# Nanobody mutations at the interface with a TetR family regulator

The target was a TetR family transcriptional regulator from Cystobacterineae.

Target sequence: MSRASSRPRSPATLRPFEEIRDRRRGPGLTAEDWADAALWSLEEGVDALSVERLARKLGVTKGSFYWHYEGRPALLQAALARWEHLATEEVIARLEELPTPQERLQRLLAVTFDPAPAGRLEVAIAAAAANPLIQPVVARVSRRRIDYLVSLYRALGVSAREARAWALQAYSTYVGLLHLTITSPETLRSPRERADYVKHLAKVLMPE

Starting nanobody, numbered sequentially rather than by an antibody scheme: EVQLVESGGGLVQAGGSLRLSCVASGINLGSFATAWYRQPPGNERDWVATIFFGRAYYADSVKGRFTVSRDNAKNTLYLQMNSLEPEDTATYYCWDKWSEIWGQGTLVTVSS

The predicted pose of the binder on its target:
Amino acid sequence: MSRASSRPRSPATLRPFEEIRDRRRGPGLTAEDWADAALWSLEEGVDALSVERLARKLGVTKGSFYWHYEGRPALLQAALARWEHLATEEVIARLEELPTPQERLQRLLAVTFDPAPAGRLEVAIAAAAANPLIQPVVARVSRRRIDYLVSLYRALGVSAREARAWALQAYSTYVGLLHLTITSPETLRSPRERADYVKHLAKVLMPE
Amino acid sequence: EVQLVESGGGLVQAGGSLRLSCVASGINLGSFATAWYRQPPGNERDWVATIFFGRAYYADSVKGRFTVSRDNAKNTLYLQMNSLEPEDTATYYCWDKWSEIWGQGTLVTVSS
Repeated sequence: MSRASSRPRSPATLRPFEEIRDRRRGPGLTAEDWADAALWSLEEGVDALSVERLARKLGVTKGSFYWHYEGRPALLQAALARWEHLATEEVIARLEELPTPQERLQRLLAVTFDPAPAGRLEVAIAAAAANPLIQPVVARVSRRRIDYLVSLYRALGVSAREARAWALQAYSTYVGLLHLTITSPETLRSPRERADYVKHLAKVLMPE
Repeated sequence: EVQLVESGGGLVQAGGSLRLSCVASGINLGSFATAWYRQPPGNERDWVATIFFGRAYYADSVKGRFTVSRDNAKNTLYLQMNSLEPEDTATYYCWDKWSEIWGQGTLVTVSS
């Protein structure tokens, strides 16, 4: 019987930019090196992604870029695919190591609902979701995350009819909190206030 | 058992440097955000620095003076503290977002 999937070759974490840059002295940058470096640029906003600027920051010419990619749209797609993997599939894989759906949901809420200092990349991508190159990836990621939440709520005893509503509530709350944290940071001013609110949300979003 | 153990604290003169370490056991630090916090005497715990997806983030009060890094092979988080000021006096704690576990802390005292 063949296995359902093979282990991905990509690392579970994004490499520091300095480590990517240091690879320029060896056989040159790979397609994955360019994608990881581009993902760092997206944190500044999708419009900040520039092949020329990135090549300058990496200390290379654009030659090796065109070996791997036809242009900026292809690089953007590769960076978004890397984000999709790290922020969705790796998170789900780690959650599935936990023994119960209760622990999985509790951990998911705790990890994702503590908004600072992470989340700038999530906000930058979401802010660009009207872009036709980005929208399909954002929609696919949202669907995958909501489907996973549905599966957790169903495993916790929520009916099939209600499980989607619970999942949408949880995901919408995450999106809203992330948005508030970036755009109105004074709303939850202290780390203690933020932690207390996350505890409240975890309580409300766990079924009985 | 999952543990985070900080070390490297001590007494240092203003303008000096220290390097803190946080060694994890029972978990892998390389998966999610890990961070340094500090608690000045008689005060609340304050965020200092975070490493997340290999990128470092800093509180304004420490930018340019402190550097956070992580060695995944050694399962260790580091905080290099330069140009120390008396206001940096605090117990420094390591925190792992995934497990929500804190270390026991290491005391840093910066004298005038």

All structures and outcomes here were computed predictions, not measurements.

## The CDR2 loop and its surroundings

In trial 1, Phe53→Tyr + Arg55→Asn + Tyr57→Phe lowered predicted binding relative to the starting design. Neither could be placed reliably on the target, so no contacts explained these CDR2 mutations' effect. The start remained the incumbent.

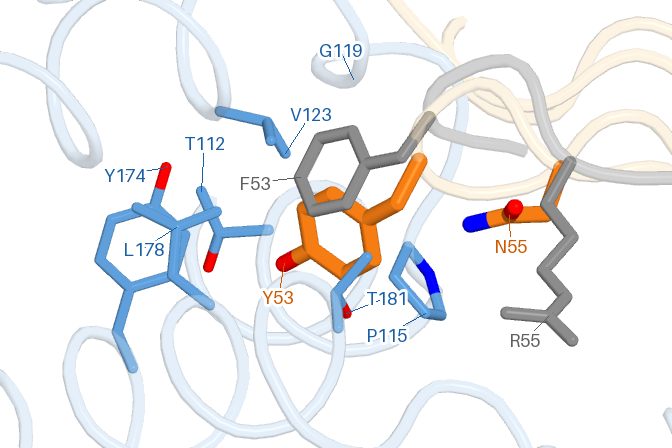
Phe53→Tyr + Arg55→Asn near target Tyr174 and Leu178, with the old binder overlaid on the new pose; in close-ups, old side chains are gray, new ones orange and target residues blue. The close-ups each come from a single predicted structure, whose polar contacts are dashed; the description keeps to bonds found in a majority of the models.

In trial 2, the model estimated that Phe52→Tyr + Arg55→Phe + Glu100→Gln greatly boosted binding. A defined pose emerged, with Tyr52 against target Ala118 and Gly119, Phe55 against target Leu14, Trp40 and Glu43, and CDR3 Gln100 against target Ala110. A phenyl ring plausibly suited the leucine and tryptophan better than charged arginine, although no mutation was isolated. All three were carried forward.

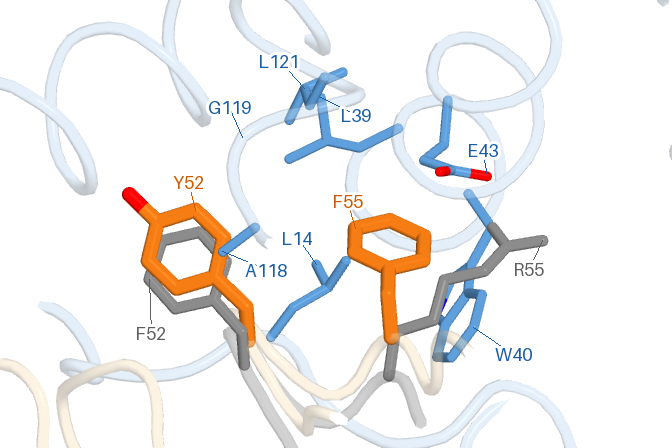
Arg55→Phe + Phe52→Tyr with target Leu14, Trp40, Glu43, Ala118 and Gly119.

## CDR1, CDR3 and the target's loops

Relative to the incumbent, Ser31→Asn + Lys97→Arg made the predicted interaction stronger in trial 3. In CDR1, Ser31 had hydrogen-bonded to target Arg94, whereas Asn31 bonded to the backbone of target Ala12 and Leu14 and lay against Thr13. Neighboring Asn28 gained bonds to target Pro8 and Ser10. In CDR3, Arg97 kept lysine's bond to the target Val111 backbone and exchanged that to Asp114 for one to Thr112. Amide and guanidinium groups probably suited these exposed backbone atoms. Both mutations were retained.

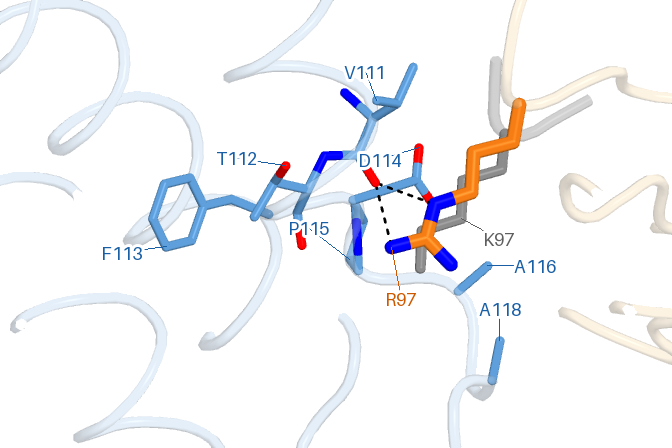
Lys97→Arg with target Val111, Thr112 and Asp114.

In trial 4, the binder was changed by Tyr57→Leu + Arg97→Tyr + Trp98→Glu. Predicted binding was severely impaired, and the pose became uncertain. Tyr57 had hydrogen-bonded to target Glu43, Arg97 had held the target backbone, and Trp98 had rested against target Arg94, Leu95, Arg107 and Val111. Leucine has no hydroxyl and glutamate little nonpolar surface, but any of the changes could have been responsible.

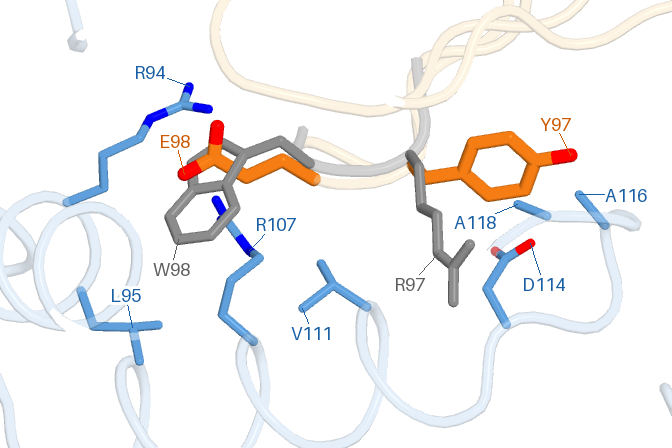
Arg97→Tyr + Trp98→Glu overlaid on the earlier pose, with target Arg94, Leu95, Arg107, Val111 and Asp114.

For Gly26→Met + Asn28→Tyr + Tyr52→Phe in trial 5, the computed change in binding was negligible, and the incumbent stayed. Met26 reached target Ser6, where glycine had only grazed Pro8. Tyr28 replaced asparagine's hydrogen bonds with packing along target Pro8 to Pro11, perhaps an even exchange. Phe52 kept tyrosine's contacts with target Ala118 and Gly119, suggesting that the hydroxyl was dispensable.

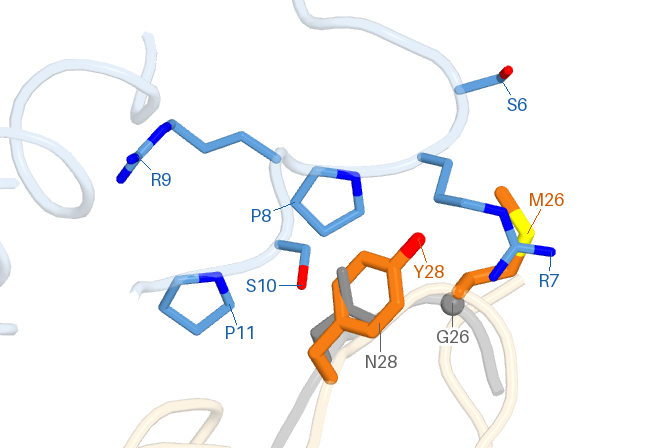
Asn28→Tyr + Gly26→Met with target Ser6 to Pro11.

Against the incumbent, the Asn28→Ser + Phe53→Leu + Tyr57→Lys variant of trial 6 was predicted to be a much weaker binder. Ser28 made no lasting contact, and Leu53 left phenylalanine's site at target Leu86, Ala87 and Leu121 for Leu14 and Trp40. Lys57 formed a salt bridge with target Glu43 but brought its positive charge near target Arg120, which the tyrosine had lain against. Repulsion and lost ring packing may have outweighed the bridge.

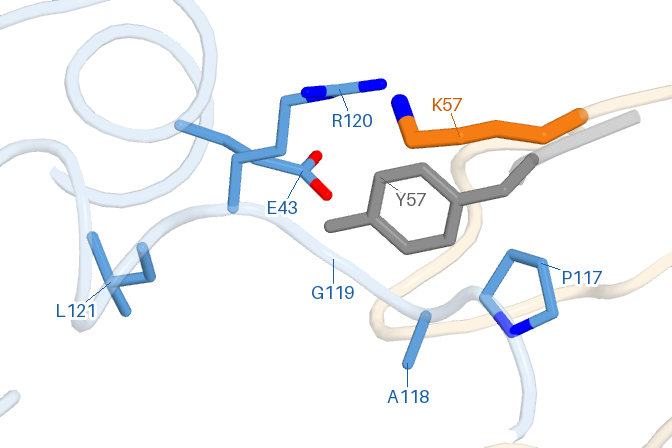
Tyr57→Lys with target Glu43 and Arg120.

## The nonpolar patches around target Val91 and Trp40

Trial 7 tested Gly26→Tyr + Phe32→Trp + Phe55→Leu, and modelled binding dropped. Tyr26 found no stable partner. Trp32 kept target Val91 but lost Val111, while Leu55 kept target Trp40 and Glu43 but lost Leu14 and Leu121. Asn28 also lost its bonds to target Pro8 and Ser10. Phenylalanine apparently fitted both nonpolar patches better than these larger and smaller replacements.

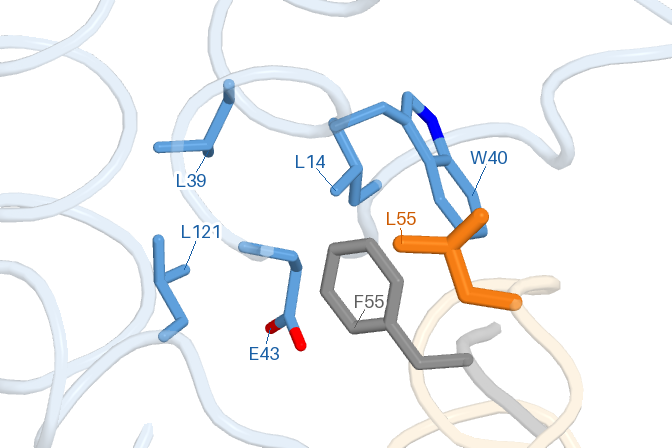
Phe55→Leu with target Leu14, Trp40, Glu43 and Leu121.

In trial 8, the model estimated that Gly54→Ser + Phe55→Arg + Trp98→Phe diminished binding. The pose shifted. Ser54 added a hydrogen bond to the target Leu14 backbone, and Arg55 formed a salt bridge with target Glu43 but gave up Leu14 and Leu121. The smaller Phe98 no longer reached target Val111. The new polar contacts seemingly did not repay the lost nonpolar ones.

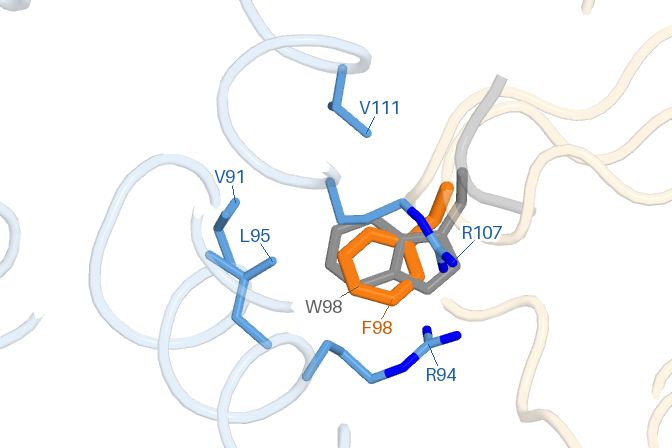
Trp98→Phe with target Arg94, Leu95, Arg107 and Val111.

In trial 9, Asn31→Asp + Phe32→Gly + Gly54→Asp made the predicted interaction far weaker than the incumbent's, leaving no dependable pose. Aspartate lacks the side-chain donor that Asn31 could offer the target backbone, and Gly32 removed the ring covering target Val91 and Val111. Asp54 put a charge where glycine had brushed target Trp40. These possible costs could not be separated.

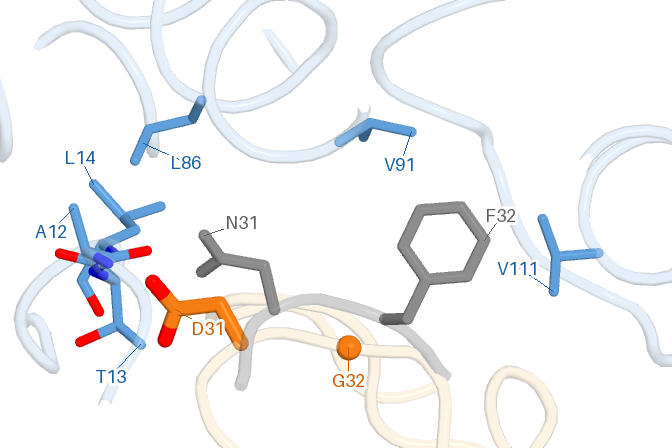
Asn31→Asp + Phe32→Gly overlaid on the earlier pose, with target Ala12 to Leu14, Val91 and Val111.

## Backbone contacts near target Pro11 and Val111

Trial 10 introduced Asn28→Leu + Phe53→Met + Arg97→Met. The predicted result was impaired binding. Leu28 still touched target Pro11 and gained a main-chain bond to target Arg94, but lost asparagine's bonds to the target's N-terminal loop. Met53 kept target Leu86 and Leu121 but not Ala87. Met97 lay against target Val111 and Asp114 without arginine's backbone bonds, suggesting that packing alone was insufficient there.

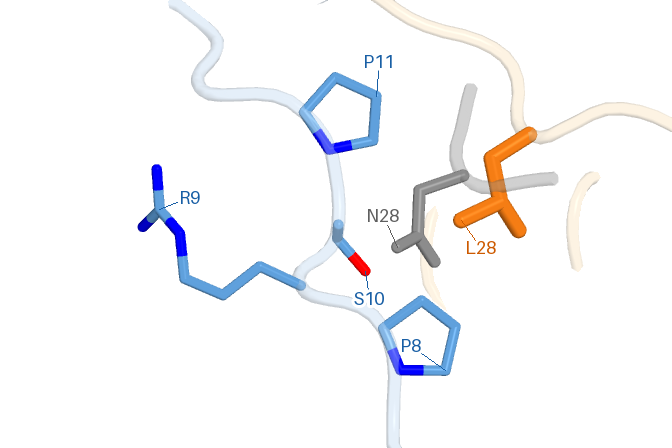
Asn28→Leu with target Pro8 to Pro11.

For Gly26→Ser + Gly54→Leu + Arg97→Tyr in trial 11, the computed change was a large decrease in binding. Ser26 had no consistent contact, and Leu54 settled against target Trp40. Tyr97 touched only target Asp114 and made none of arginine's backbone bonds. The pose shifted, and Asn28 lost its hold on target Pro8 and Ser10. The result again pointed to Arg97 as an anchor, though bulk at position 54 may have contributed.

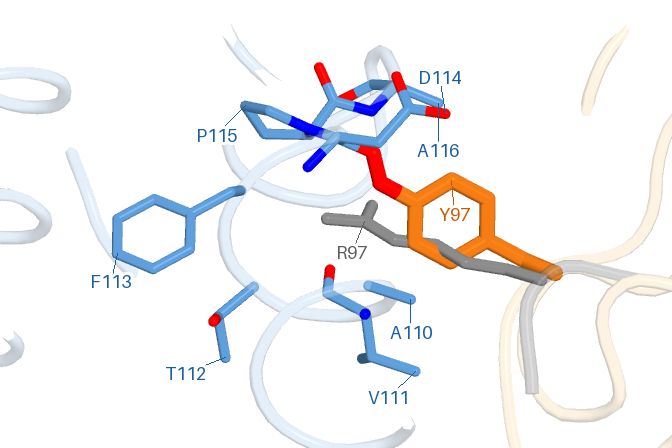
Arg97→Tyr with target Val111, Thr112 and Asp114.

Compared with the incumbent, the Phe53→Leu + Gly54→Ser + Ser99→Gly variant of trial 12 was predicted to be the stronger binder. Leu53 gave up phenylalanine's packing and only skimmed target Thr13 and Leu14. Ser54 bonded to the target Leu14 backbone and rested on Trp40, while Asn31 lost its own bond to Leu14 and Asn28 lost target Ser10. Gly99 dropped serine's faint contact with target Arg107, and binder Trp95 gained a bond to target Asp114. The new bonds may have helped, but Leu53 and Ser54 had each appeared in a losing variant, so the credit was unclear. All three mutations entered the incumbent.

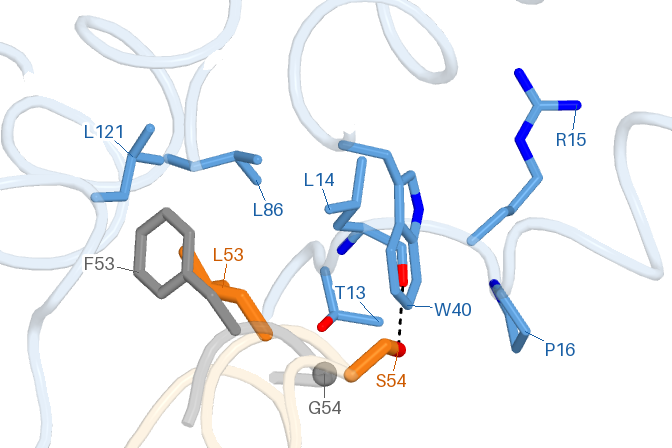
Phe53→Leu + Gly54→Ser with target Thr13, Leu14, Trp40 and Leu86.

Trial 13 tested Asn28→Asp + Ala56→Thr; modelled binding held about steady, and neither was kept. Asn28 had bonded to target Arg9 and Arg94 and touched Pro11, whereas Asp28 only grazed Arg94. Thr56 came lightly against target Arg120, where alanine had no regular partner. The tolerated loss suggested that the contacts of position 28 were of modest value.

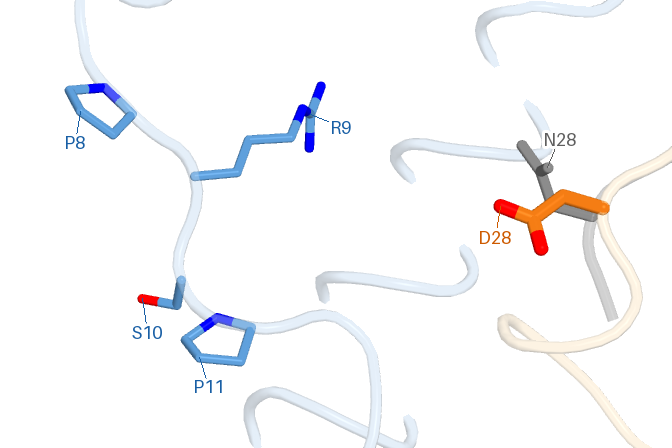
Asn28→Asp with target Pro8 to Pro11.

## CDR2 between target Leu14 and Arg120

In trial 14, the model estimated that Phe32→Ile + Phe55→Tyr + Tyr57→Lys sharply diminished binding. No reliable pose remained. Ile32 removed the ring from the target's valines, Tyr55 added a hydroxyl to the ring that had met target Leu14 and Leu121, and Lys57 again introduced a positive charge at the position facing target Arg120. Each was a plausible liability.

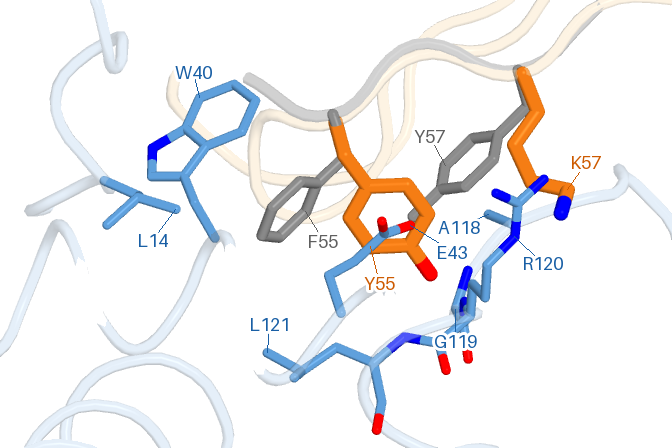
Phe55→Tyr + Tyr57→Lys overlaid on the earlier pose, with target Leu14, Trp40, Glu43 and Arg120.

Relative to the incumbent, Ile27→Met + Leu53→His + Tyr57→Ile made the predicted interaction much weaker in trial 15. Met27, like isoleucine, hardly met target Arg94, and His53 lay against target Leu14. Ile57 touched target Pro117 and Arg120 but lost Ala118 and the hydrogen bond to Glu43. Asn28 also lost its bonds. Since isoleucine is uncharged, repulsion alone seemed unlikely to account for the poor results of replacing Tyr57.

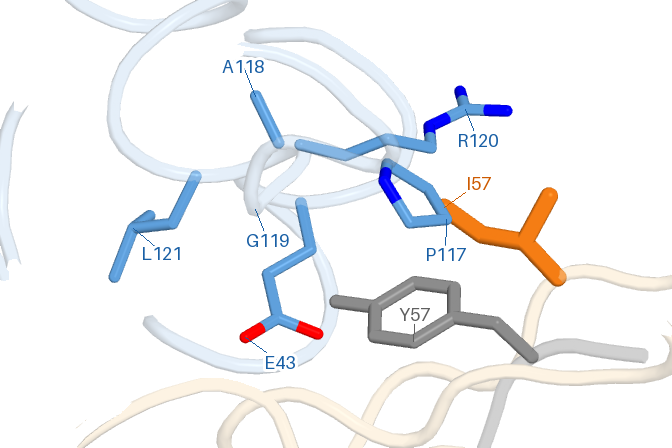
Tyr57→Ile with target Glu43, Pro117, Ala118 and Arg120.

In trial 16, the binder was changed by Asn28→His + Leu53→Trp + Ser54→Asp. Predicted binding was impaired. His28 bonded to the backbone of target Pro8 instead of Arg9, and Trp53 packed broadly against target Leu14, Trp83, Leu86, Ala87 and Leu121. Asp54 touched target Pro16 and Trp40 but lost serine's bond to Leu14. Placing a carboxylate in these nonpolar surroundings may have cost more than the tryptophan gained.

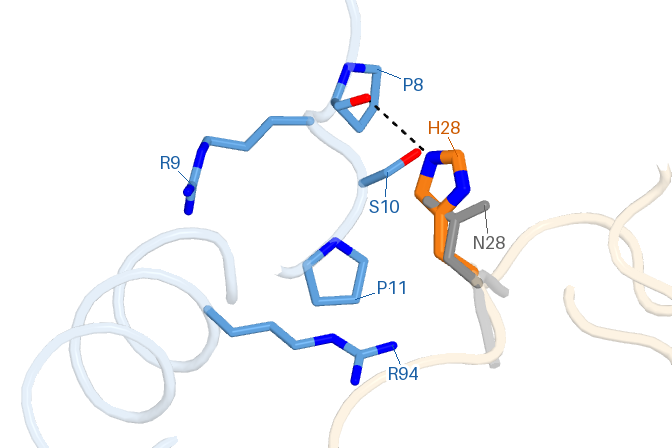
Asn28→His with target Pro8 to Pro11 and Arg94.

For Tyr52→Phe + Phe55→Trp in trial 17, the computed change was a large decrease in binding. Phe52 kept target Ala118 but lost Gly119. Trp55 reached target Leu39 and lost Glu43, while neighboring Ser54 lost target Trp40. Because Phe52 had been tolerated in trial 5, the bulkier Trp55 was the likelier cause.

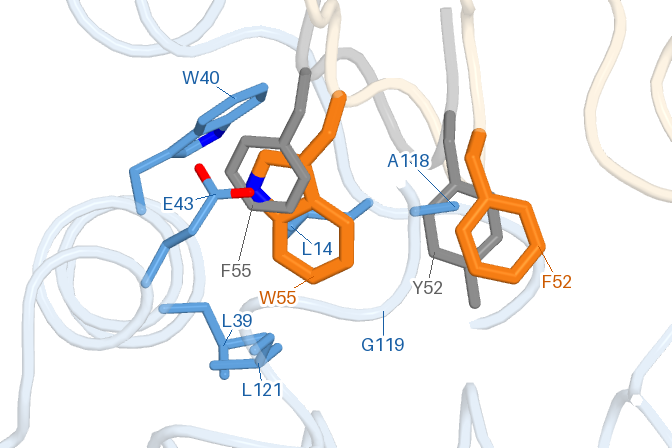
Phe55→Trp + Tyr52→Phe with target Leu39, Trp40, Glu43, Ala118 and Gly119.

## The interface as a whole

The best design came from trial 12. It combined Ser31→Asn + Phe52→Tyr + Phe53→Leu + Gly54→Ser + Arg55→Phe + Lys97→Arg + Ser99→Gly + Glu100→Gln, and was predicted to bind far better than the start, with a confidently modelled interface.

Final sequence: EVQLVESGGGLVQAGGSLRLSCVASGINLGNFATAWYRQPPGNERDWVATIYLSFAYYADSVKGRFTVSRDNAKNTLYLQMNSLEPEDTATYYCWDRWGQIWGQGTLVTVSS

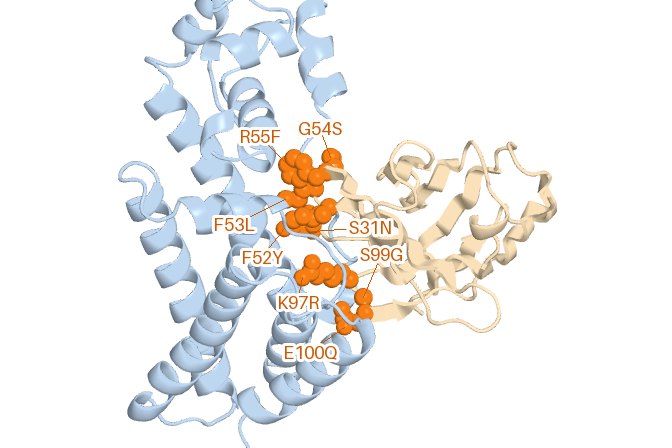
The final complex, with the target pale blue, the binder pale orange and side chains that differ from the start as orange spheres.

Although mutations were always tested in groups, the predictions favored well-fitted aromatic side chains at the binder's main contacts. These were Phe32 on target Val91 and Val111, Phe55 among target Leu14, Trp40 and Leu121, and Trp98 against target Arg94, Leu95, Arg107 and Val111. Tyr57 supplied both packing against target Arg120 and a hydrogen bond to Glu43, and a ring at binder position 52 covered target Ala118 and Gly119.

Around these, the predictions favored hydrogen-bonding side chains: Arg97 for the backbone of target Val111 and Thr112, the small Ser54 for that of target Leu14, and Asn31 for target Arg94. Binder Trp95 and Gln100 bonded to target Asp114, while Trp47 and Thr50 held target Pro117. Binder positions 26, 28 and 56 appeared more permissive, and extra packing at 53 brought no evident benefit.

The predictions argued against resizing the rings at binder positions 32, 55 and 98, replacing Arg97 with methionine or tyrosine, and putting aspartate or leucine at 54. They also disfavored trading the ring at 55 or 57 for a positive charge, even when it formed a salt bridge with target Glu43.